# Design review of a nanobody against the FtsK gamma domain

The target was the FtsK gamma domain protein from Eikenella corrodens.

Target sequence: MSVKEQTKQAALEFIRLPENHSGITISKLQRALRIGYAEAASILDELEDEGVVSCTDIDFRRHLITKEAT

Starting nanobody, numbered sequentially along the chain: QVQLVESGGGLVQAGGSLRLSCAASGRTSSTYSMGWFRQAQGKEREFVATIFGFSDITYYTNSVKGRFTISRDDATNTVYLQMNSLKPEDTAIYYCAAESLDIPGYLDSPSAYSYWGQGTQVTVSS

Co-folded model of the target and the binder:
């Protein structure tokens, strides 16, 4: 598994924490994983393309898409 | 298909310890997150602890932090819950759960887990 794929998996595990029920921002993911803005934004864009997280809301938050929401 | 079998429950005095085991069989993956939930009589099933499949990082509900420890043995596909300093409010049926790889959910939500064990009773007397 590449370093990029490892970082994406770590991001997904973080997003799934109960503290993120209110949503995830690029900056919150940056702080949690200690990665740059562009990398955090790219990971969230990829997760959105895969149907894992929502598009950005008015407060710049993305939400995990769950079986209950779909 | 994954089957989960819990063991290690029982009756213990307050302040005591128990170690729960959850043996997974069938088609398992080291990338599955696995966790423990509990259900007290008359209450909804609640999240206790989980161990991430990828990173092996652990997460606990606040009421058990510092008292419970979740761990995993990949060689035997077994997850453990070491329960120390047990209290009467820990009395519940404890369920082992394993996530589905289809659509991830929040770790504290039962809907994130597709596979469940039968449960093991833990009773803590005062």
């Amino acid at each position: 598994m590449s370093v990029k794929e490892q970082t994406k998996q770590a991001a997904l595990e973080f997003i799934r924490l109960p503290e993120n029920h209110s949503g995830i921002t690029i900056s919150k993911l940056q702080r949690a994983l200690r990665i740059g803005y562009a990398e955090a934004a790219s990971i969230l864009d990829e997760l959105e393309d895969e149907g894992v997280v929502s598009c950005t809301d008015i407060d710049f938050r993305r939400h995990l898409i769950t079986k209950e929401a779909t | 298909q994954v089957q989960l079998v819990e063991s290690g429950g029982g009756l213990v005095q307050a302040g005591g310890s128990l170690r729960l085991s959850c043996a997974a069989s069938g088609r398992t993956s080291s990338t599955y997150s696995m966790g423990w939930f509990r259900q007290a009589q008359g209450k909804e099933r609640e999240f206790v602890a989980t161990i991430f499949g990828f990173s092996d990082i652990t997460y606990y509900t606040n009421s058990v932090k510092g008292r419970f420890t979740i761990s995993r043995d990949d060689a035997t596909n077994t997850v453990y819950l070491q329960m120390n300093s047990l209290k009467p409010e820990d009395t519940a049926i404890y369920y082992c759960a394993a996530e589905s790889l289809d659509i991830p959910g929040y770790l504290d939500s039962p809907s994130a887990y597709s596979y469940w064990g039968q449960g093991t009773q833990v009773t803590v007397s005062s």

All structures and binding effects were predicted by computation, and none was measured experimentally.

1. The first candidate mutated the nanobody's phenylalanine 52 to tyrosine and glycine 105 to tryptophan, and predicted binding was greatly reduced. In the starting design, Phe52 in CDR2 lay against target Glu13 and Leu17, while the backbone of Gly105 in CDR3 hydrogen-bonded to target Arg16. The candidate could not be placed reliably, and neither mutation could be blamed alone. The starting design remained the incumbent.

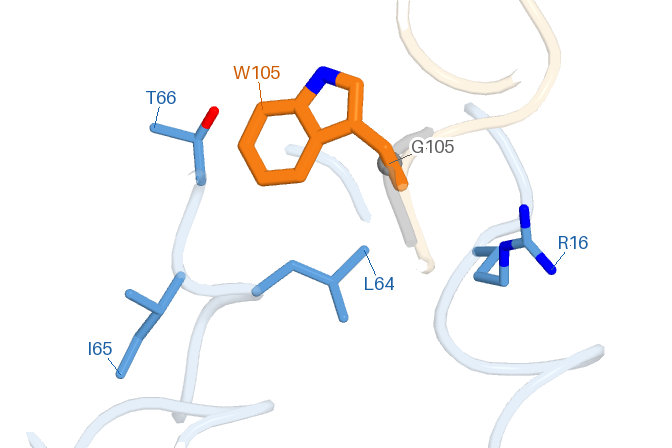
Glycine 105 to tryptophan near target Arg16, Leu64 and Thr66, with the old residue gray, the new one orange and the target's residues blue. Only one of the repeated predictions is pictured each time, with dashes for its possible hydrogen bonds; the text follows the consensus of the predictions, so the two can differ.

2. Phenylalanine 54 to isoleucine with tyrosine 106 to leucine was predicted to destabilize the complex severely. Phe54 had contacted target Met1, Gln6, Gln9 and Glu13. Tyr106 had nestled among target Arg16, Asn20, His21, Leu64 and Thr66, hydrogen-bonding to the backbones of Asn20 and Leu64. With both rings gone, no dependable binding arrangement emerged.

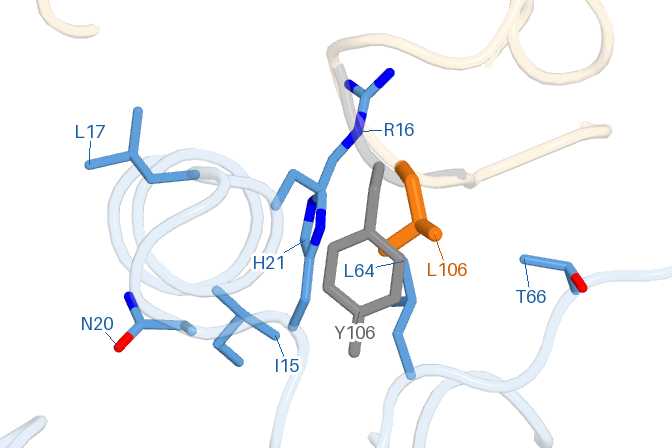
Tyrosine 106 to leucine among target Arg16, Asn20, His21, Leu64 and Thr66.

3. Tyrosine 106 to serine alone made predicted binding much weaker and left the nanobody's position uncertain. Serine kept a hydroxyl, but was probably too short to span the target surface from His21 to Leu64.

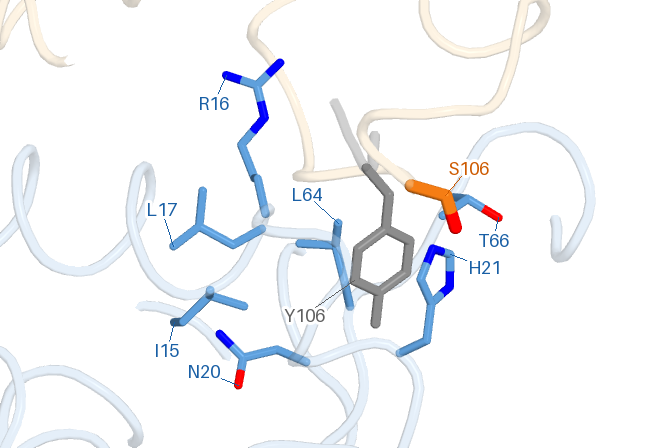
Tyrosine 106 to serine, overlaid on the earlier design's pose, near target Arg16, His21 and Leu64.

4. Serine 55 to glycine with proline 104 to aspartate was expected to hurt binding badly. Ser55 had hydrogen-bonded to target Glu13, and Pro104 had rested on target Leu12 and Arg16. Losing a hydroxyl or placing a charge beside leucine could have been costly, but the model was too uncertain to say.

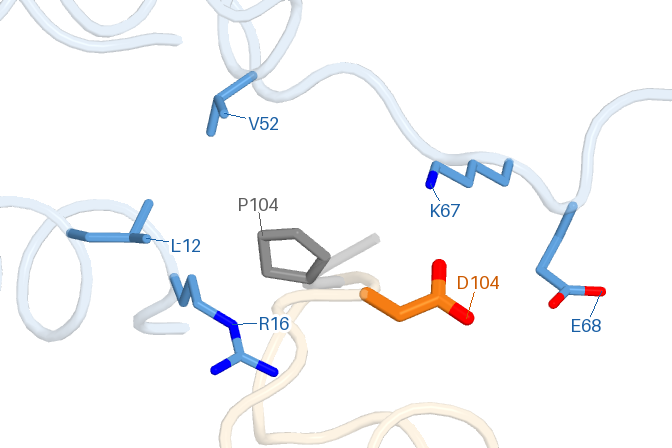
Proline 104 to aspartate near target Leu12, Arg16 and Lys67.

5. With phenylalanine 52 to asparagine and glycine 53 to glutamate, predicted binding was reduced. Asn52 hydrogen-bonded to target Glu13 but gave up target Leu17, and Glu53 found no lasting partner. The nanobody's Phe54 also lost its hold on target Gln6 and Glu13. A new acid near that glutamate may have pushed the loop away.

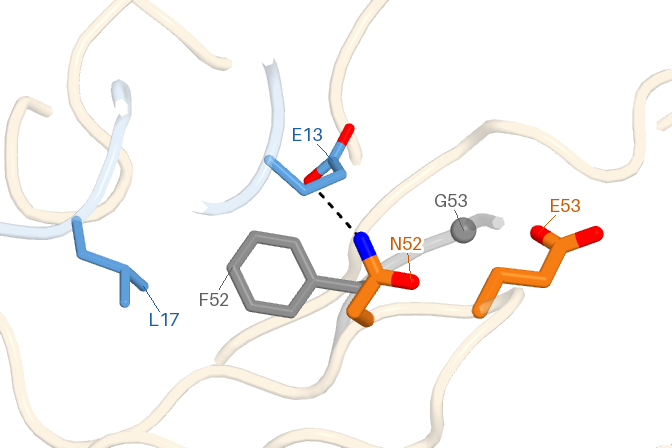
Phenylalanine 52 to asparagine and glycine 53 to glutamate beside target Glu13 and Leu17.

6. Glycine 105 to tyrosine was predicted to diminish binding. Tyr105 kept the backbone bond to target Arg16, reached target Thr66, Lys67 and Glu68, and hydrogen-bonded to the Lys67 backbone. However, the nanobody's Ile103 lost target Thr66, and its Pro104 lost target Leu12 and Arg16. The ring apparently won contacts at its neighbors' expense.

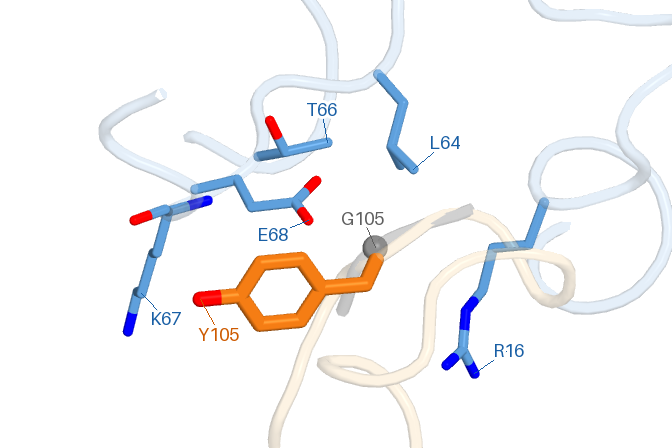
Glycine 105 to tyrosine near target Arg16, Thr66, Lys67 and Glu68.

7. Aspartate 108 to glutamine gave weaker predicted binding. Asp108 had touched target Pro18 and His21 and hydrogen-bonded to the histidine. A longer, neutral side chain may have fitted less well, though no trustworthy structure was available to confirm it.

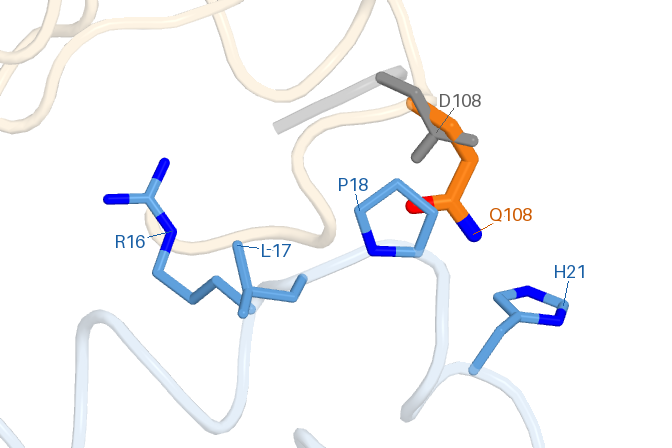
Aspartate 108 to glutamine beside target Pro18 and His21.

8. Phenylalanine 54 to isoleucine with serine 55 to leucine was predicted to destabilize the complex. Ile54 only grazed target Glu13, Leu55 made no consistent contact, and the nanobody's Pro104 parted from target Leu12. The likely cost was the combined loss of aromatic packing and hydrogen bonds on the target helix.

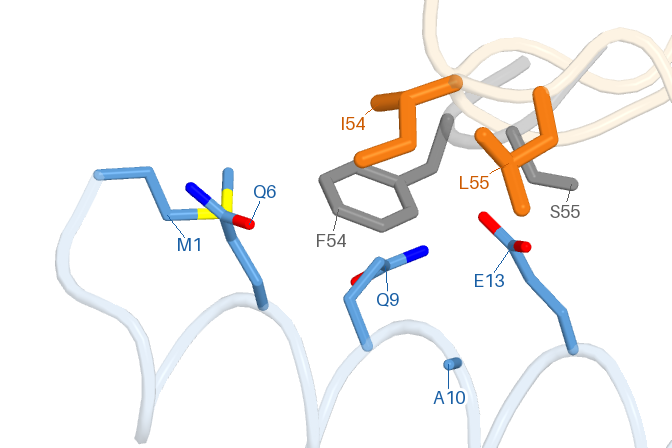
Phenylalanine 54 to isoleucine and serine 55 to leucine near target Met1, Gln6, Gln9 and Glu13.

9. Tyrosine 106 to threonine sharply reduced predicted binding, and no well-defined complex resulted. Like serine, threonine presumably could not replace the ring's broad contact with the target.

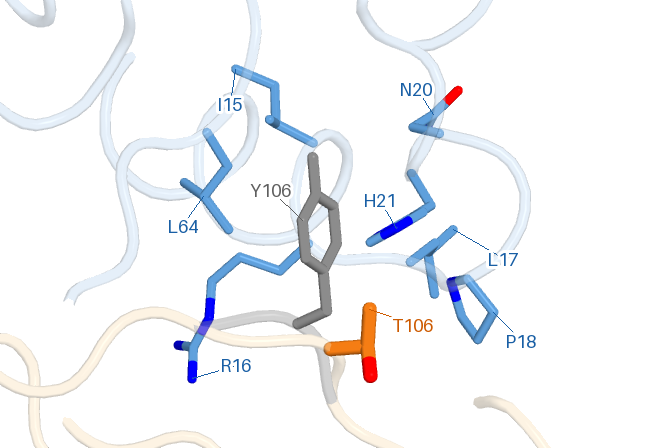
Tyrosine 106 to threonine near target Arg16, Asn20, His21 and Leu64.

10. Tyrosine 106 to histidine was expected to hurt binding greatly. The modelled placement was again unreliable, suggesting that a smaller, more polar ring could not stand in for tyrosine. The starting design was still the incumbent.

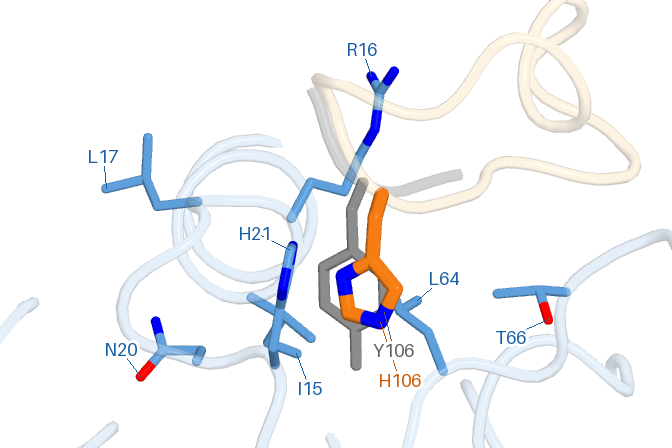
Tyrosine 106 to histidine among target Arg16, His21, Leu64 and Thr66.

11. Phenylalanine 52 to glycine with proline 104 to threonine improved predicted binding, and this candidate became the incumbent. Gly52 scarcely met the target, but the nanobody's Gly53 gained a backbone hydrogen bond to target Glu13, its Ser55 met target Ala10, and its Ile57 met target Phe14. Thr104 traded target Leu12 and Arg16 for Leu64 and a backbone-to-backbone hydrogen bond with Lys67. Meanwhile, the nanobody's Ile103 left target Thr66, and its Tyr106 lost the bond to the target's Leu64 backbone. Removing the phenyl ring may have let CDR2 settle closer, and threonine offered a backbone NH that proline lacks, but neither mutation was tested alone.

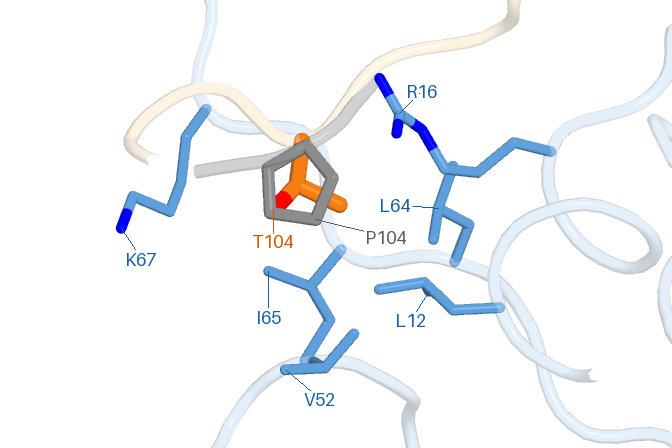
Proline 104 to threonine near target Leu12, Arg16, Leu64 and Lys67.

12. Glycine 105 to leucine was predicted to boost binding and was carried forward. Leu105 retained the backbone bond to target Arg16, and the only new contact was remote, between the nanobody's Tyr59 and target Glu19. The contacts did not clearly explain the gain.

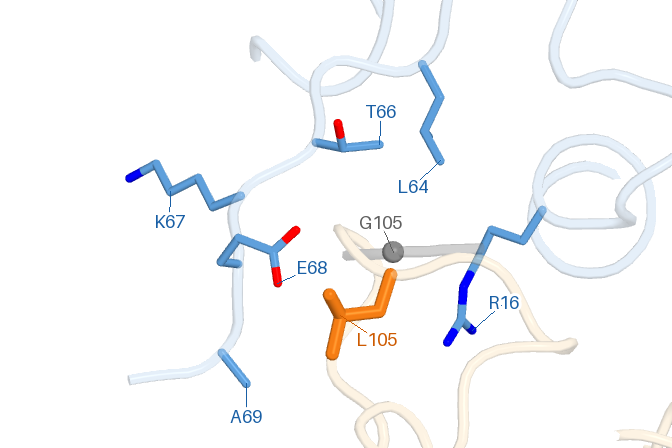
Glycine 105 to leucine near target Arg16, Thr66 and Glu68.

13. Tyrosine 106 to lysine left predicted binding weaker than the incumbent's. Tyrosine had contacted target Arg16, His21, Leu64 and Thr66, whereas lysine kept only His21. The nanobody's Ile103, Leu105 and Leu107 picked up contacts with target Arg16, Thr66 and Leu17, respectively, but these seemingly did not make up for the ring.

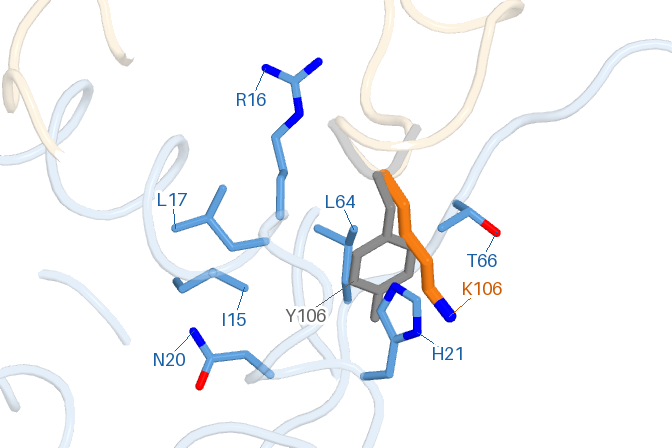
Tyrosine 106 to lysine among target Arg16, His21, Leu64 and Thr66.

14. Leucine 105 to proline was predicted to destabilize the complex strongly. The backbone bond to target Arg16 survived, but the one between the nanobody's Thr104 and target Lys67 disappeared. Proline's restricted backbone probably distorted this stretch of CDR3.

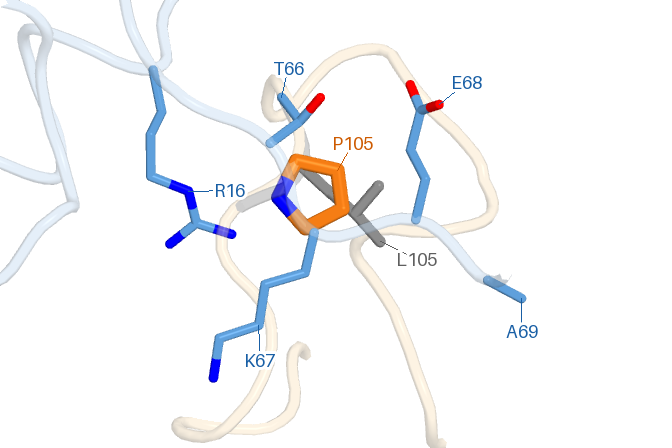
Leucine 105 to proline near target Arg16, Thr66 and Lys67.

15. Serine 33 to aspartate with aspartate 108 to isoleucine made predicted binding far weaker. In the incumbent, Ser33 in CDR1 had brushed target Glu13, and Asp108 had rested on target Pro18. Repulsion from Glu13 and lost polarity at position 108 were both plausible causes, but the candidate yielded no reliable structure.

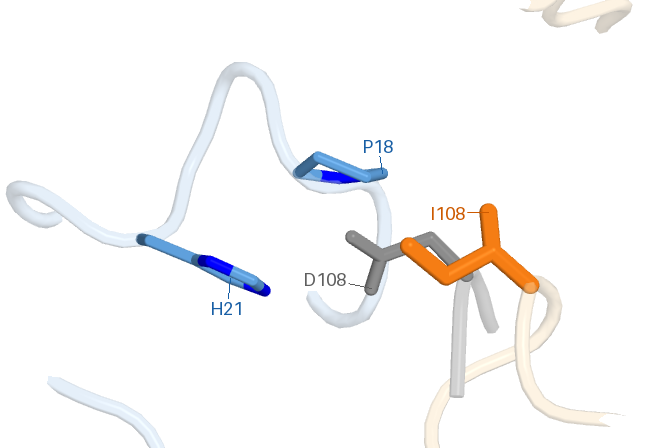
Aspartate 108 to isoleucine beside target Pro18 and His21.

16. Isoleucine 103 to valine was predicted to stabilize the complex and was kept. Ile103 had only skimmed target Arg16, whereas Val103 sat against target Glu68 and Ala69, and the nanobody's Leu105 gained contact with target Thr66. The smaller side chain may have let CDR3 lie closer to the target's C-terminal segment.

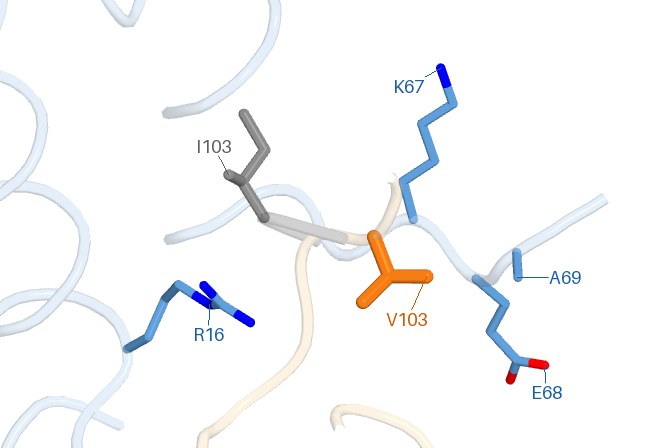
Isoleucine 103 to valine, with the old nanobody overlaid on the new pose, near target Arg16, Glu68 and Ala69.

Candidate 16 was the best overall, with much stronger predicted binding than the starting design. It carried phenylalanine 52 to glycine, isoleucine 103 to valine, proline 104 to threonine and glycine 105 to leucine.

Final nanobody: QVQLVESGGGLVQAGGSLRLSCAASGRTSSTYSMGWFRQAQGKEREFVATIGGFSDITYYTNSVKGRFTISRDDATNTVYLQMNSLKPEDTAIYYCAAESLDVTLYLDSPSAYSYWGQGTQVTVSS

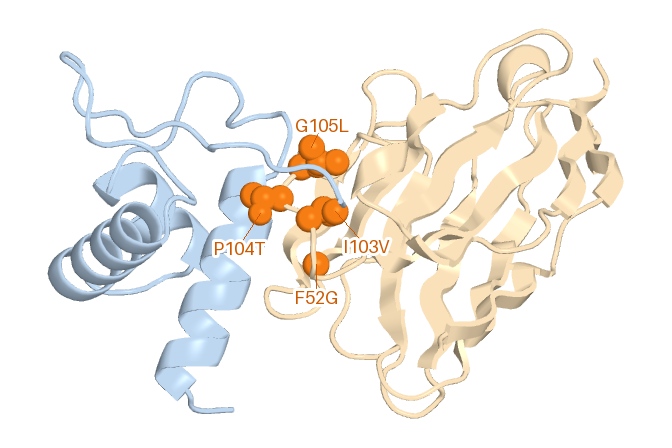
The whole final complex, with the target pale blue, the nanobody pale orange and the side chains that differ from the start as orange spheres.

The predictions favored a binder that held the target's Glu13 helix with CDR2 and bridged target Arg16 and the Leu64 to Ala69 segment with CDR3. In CDR2, that meant glycines at 52 and 53, an aromatic Phe54 along the helix and a small, hydrogen-bonding Ser55, although these positions were only tested in paired mutations. The nanobody's Ile57 and Tyr59 added packing, and its Glu99 and Leu107 held target Arg16 by a salt bridge and a backbone bond, respectively. None of these was varied.

In CDR3, the clearest preference was for tyrosine at 106, where every replacement reduced predicted binding. Its broad packing persisted in the final model even without its original hydrogen bonds. The predictions also favored a compact valine at 103, leucine at 105 and aspartate at 108, along with a threonine at 104 whose backbone paired with target Lys67. They argued against proline or tyrosine at 105 and, less certainly, against tryptophan there or new acids at 33, 53 and 104.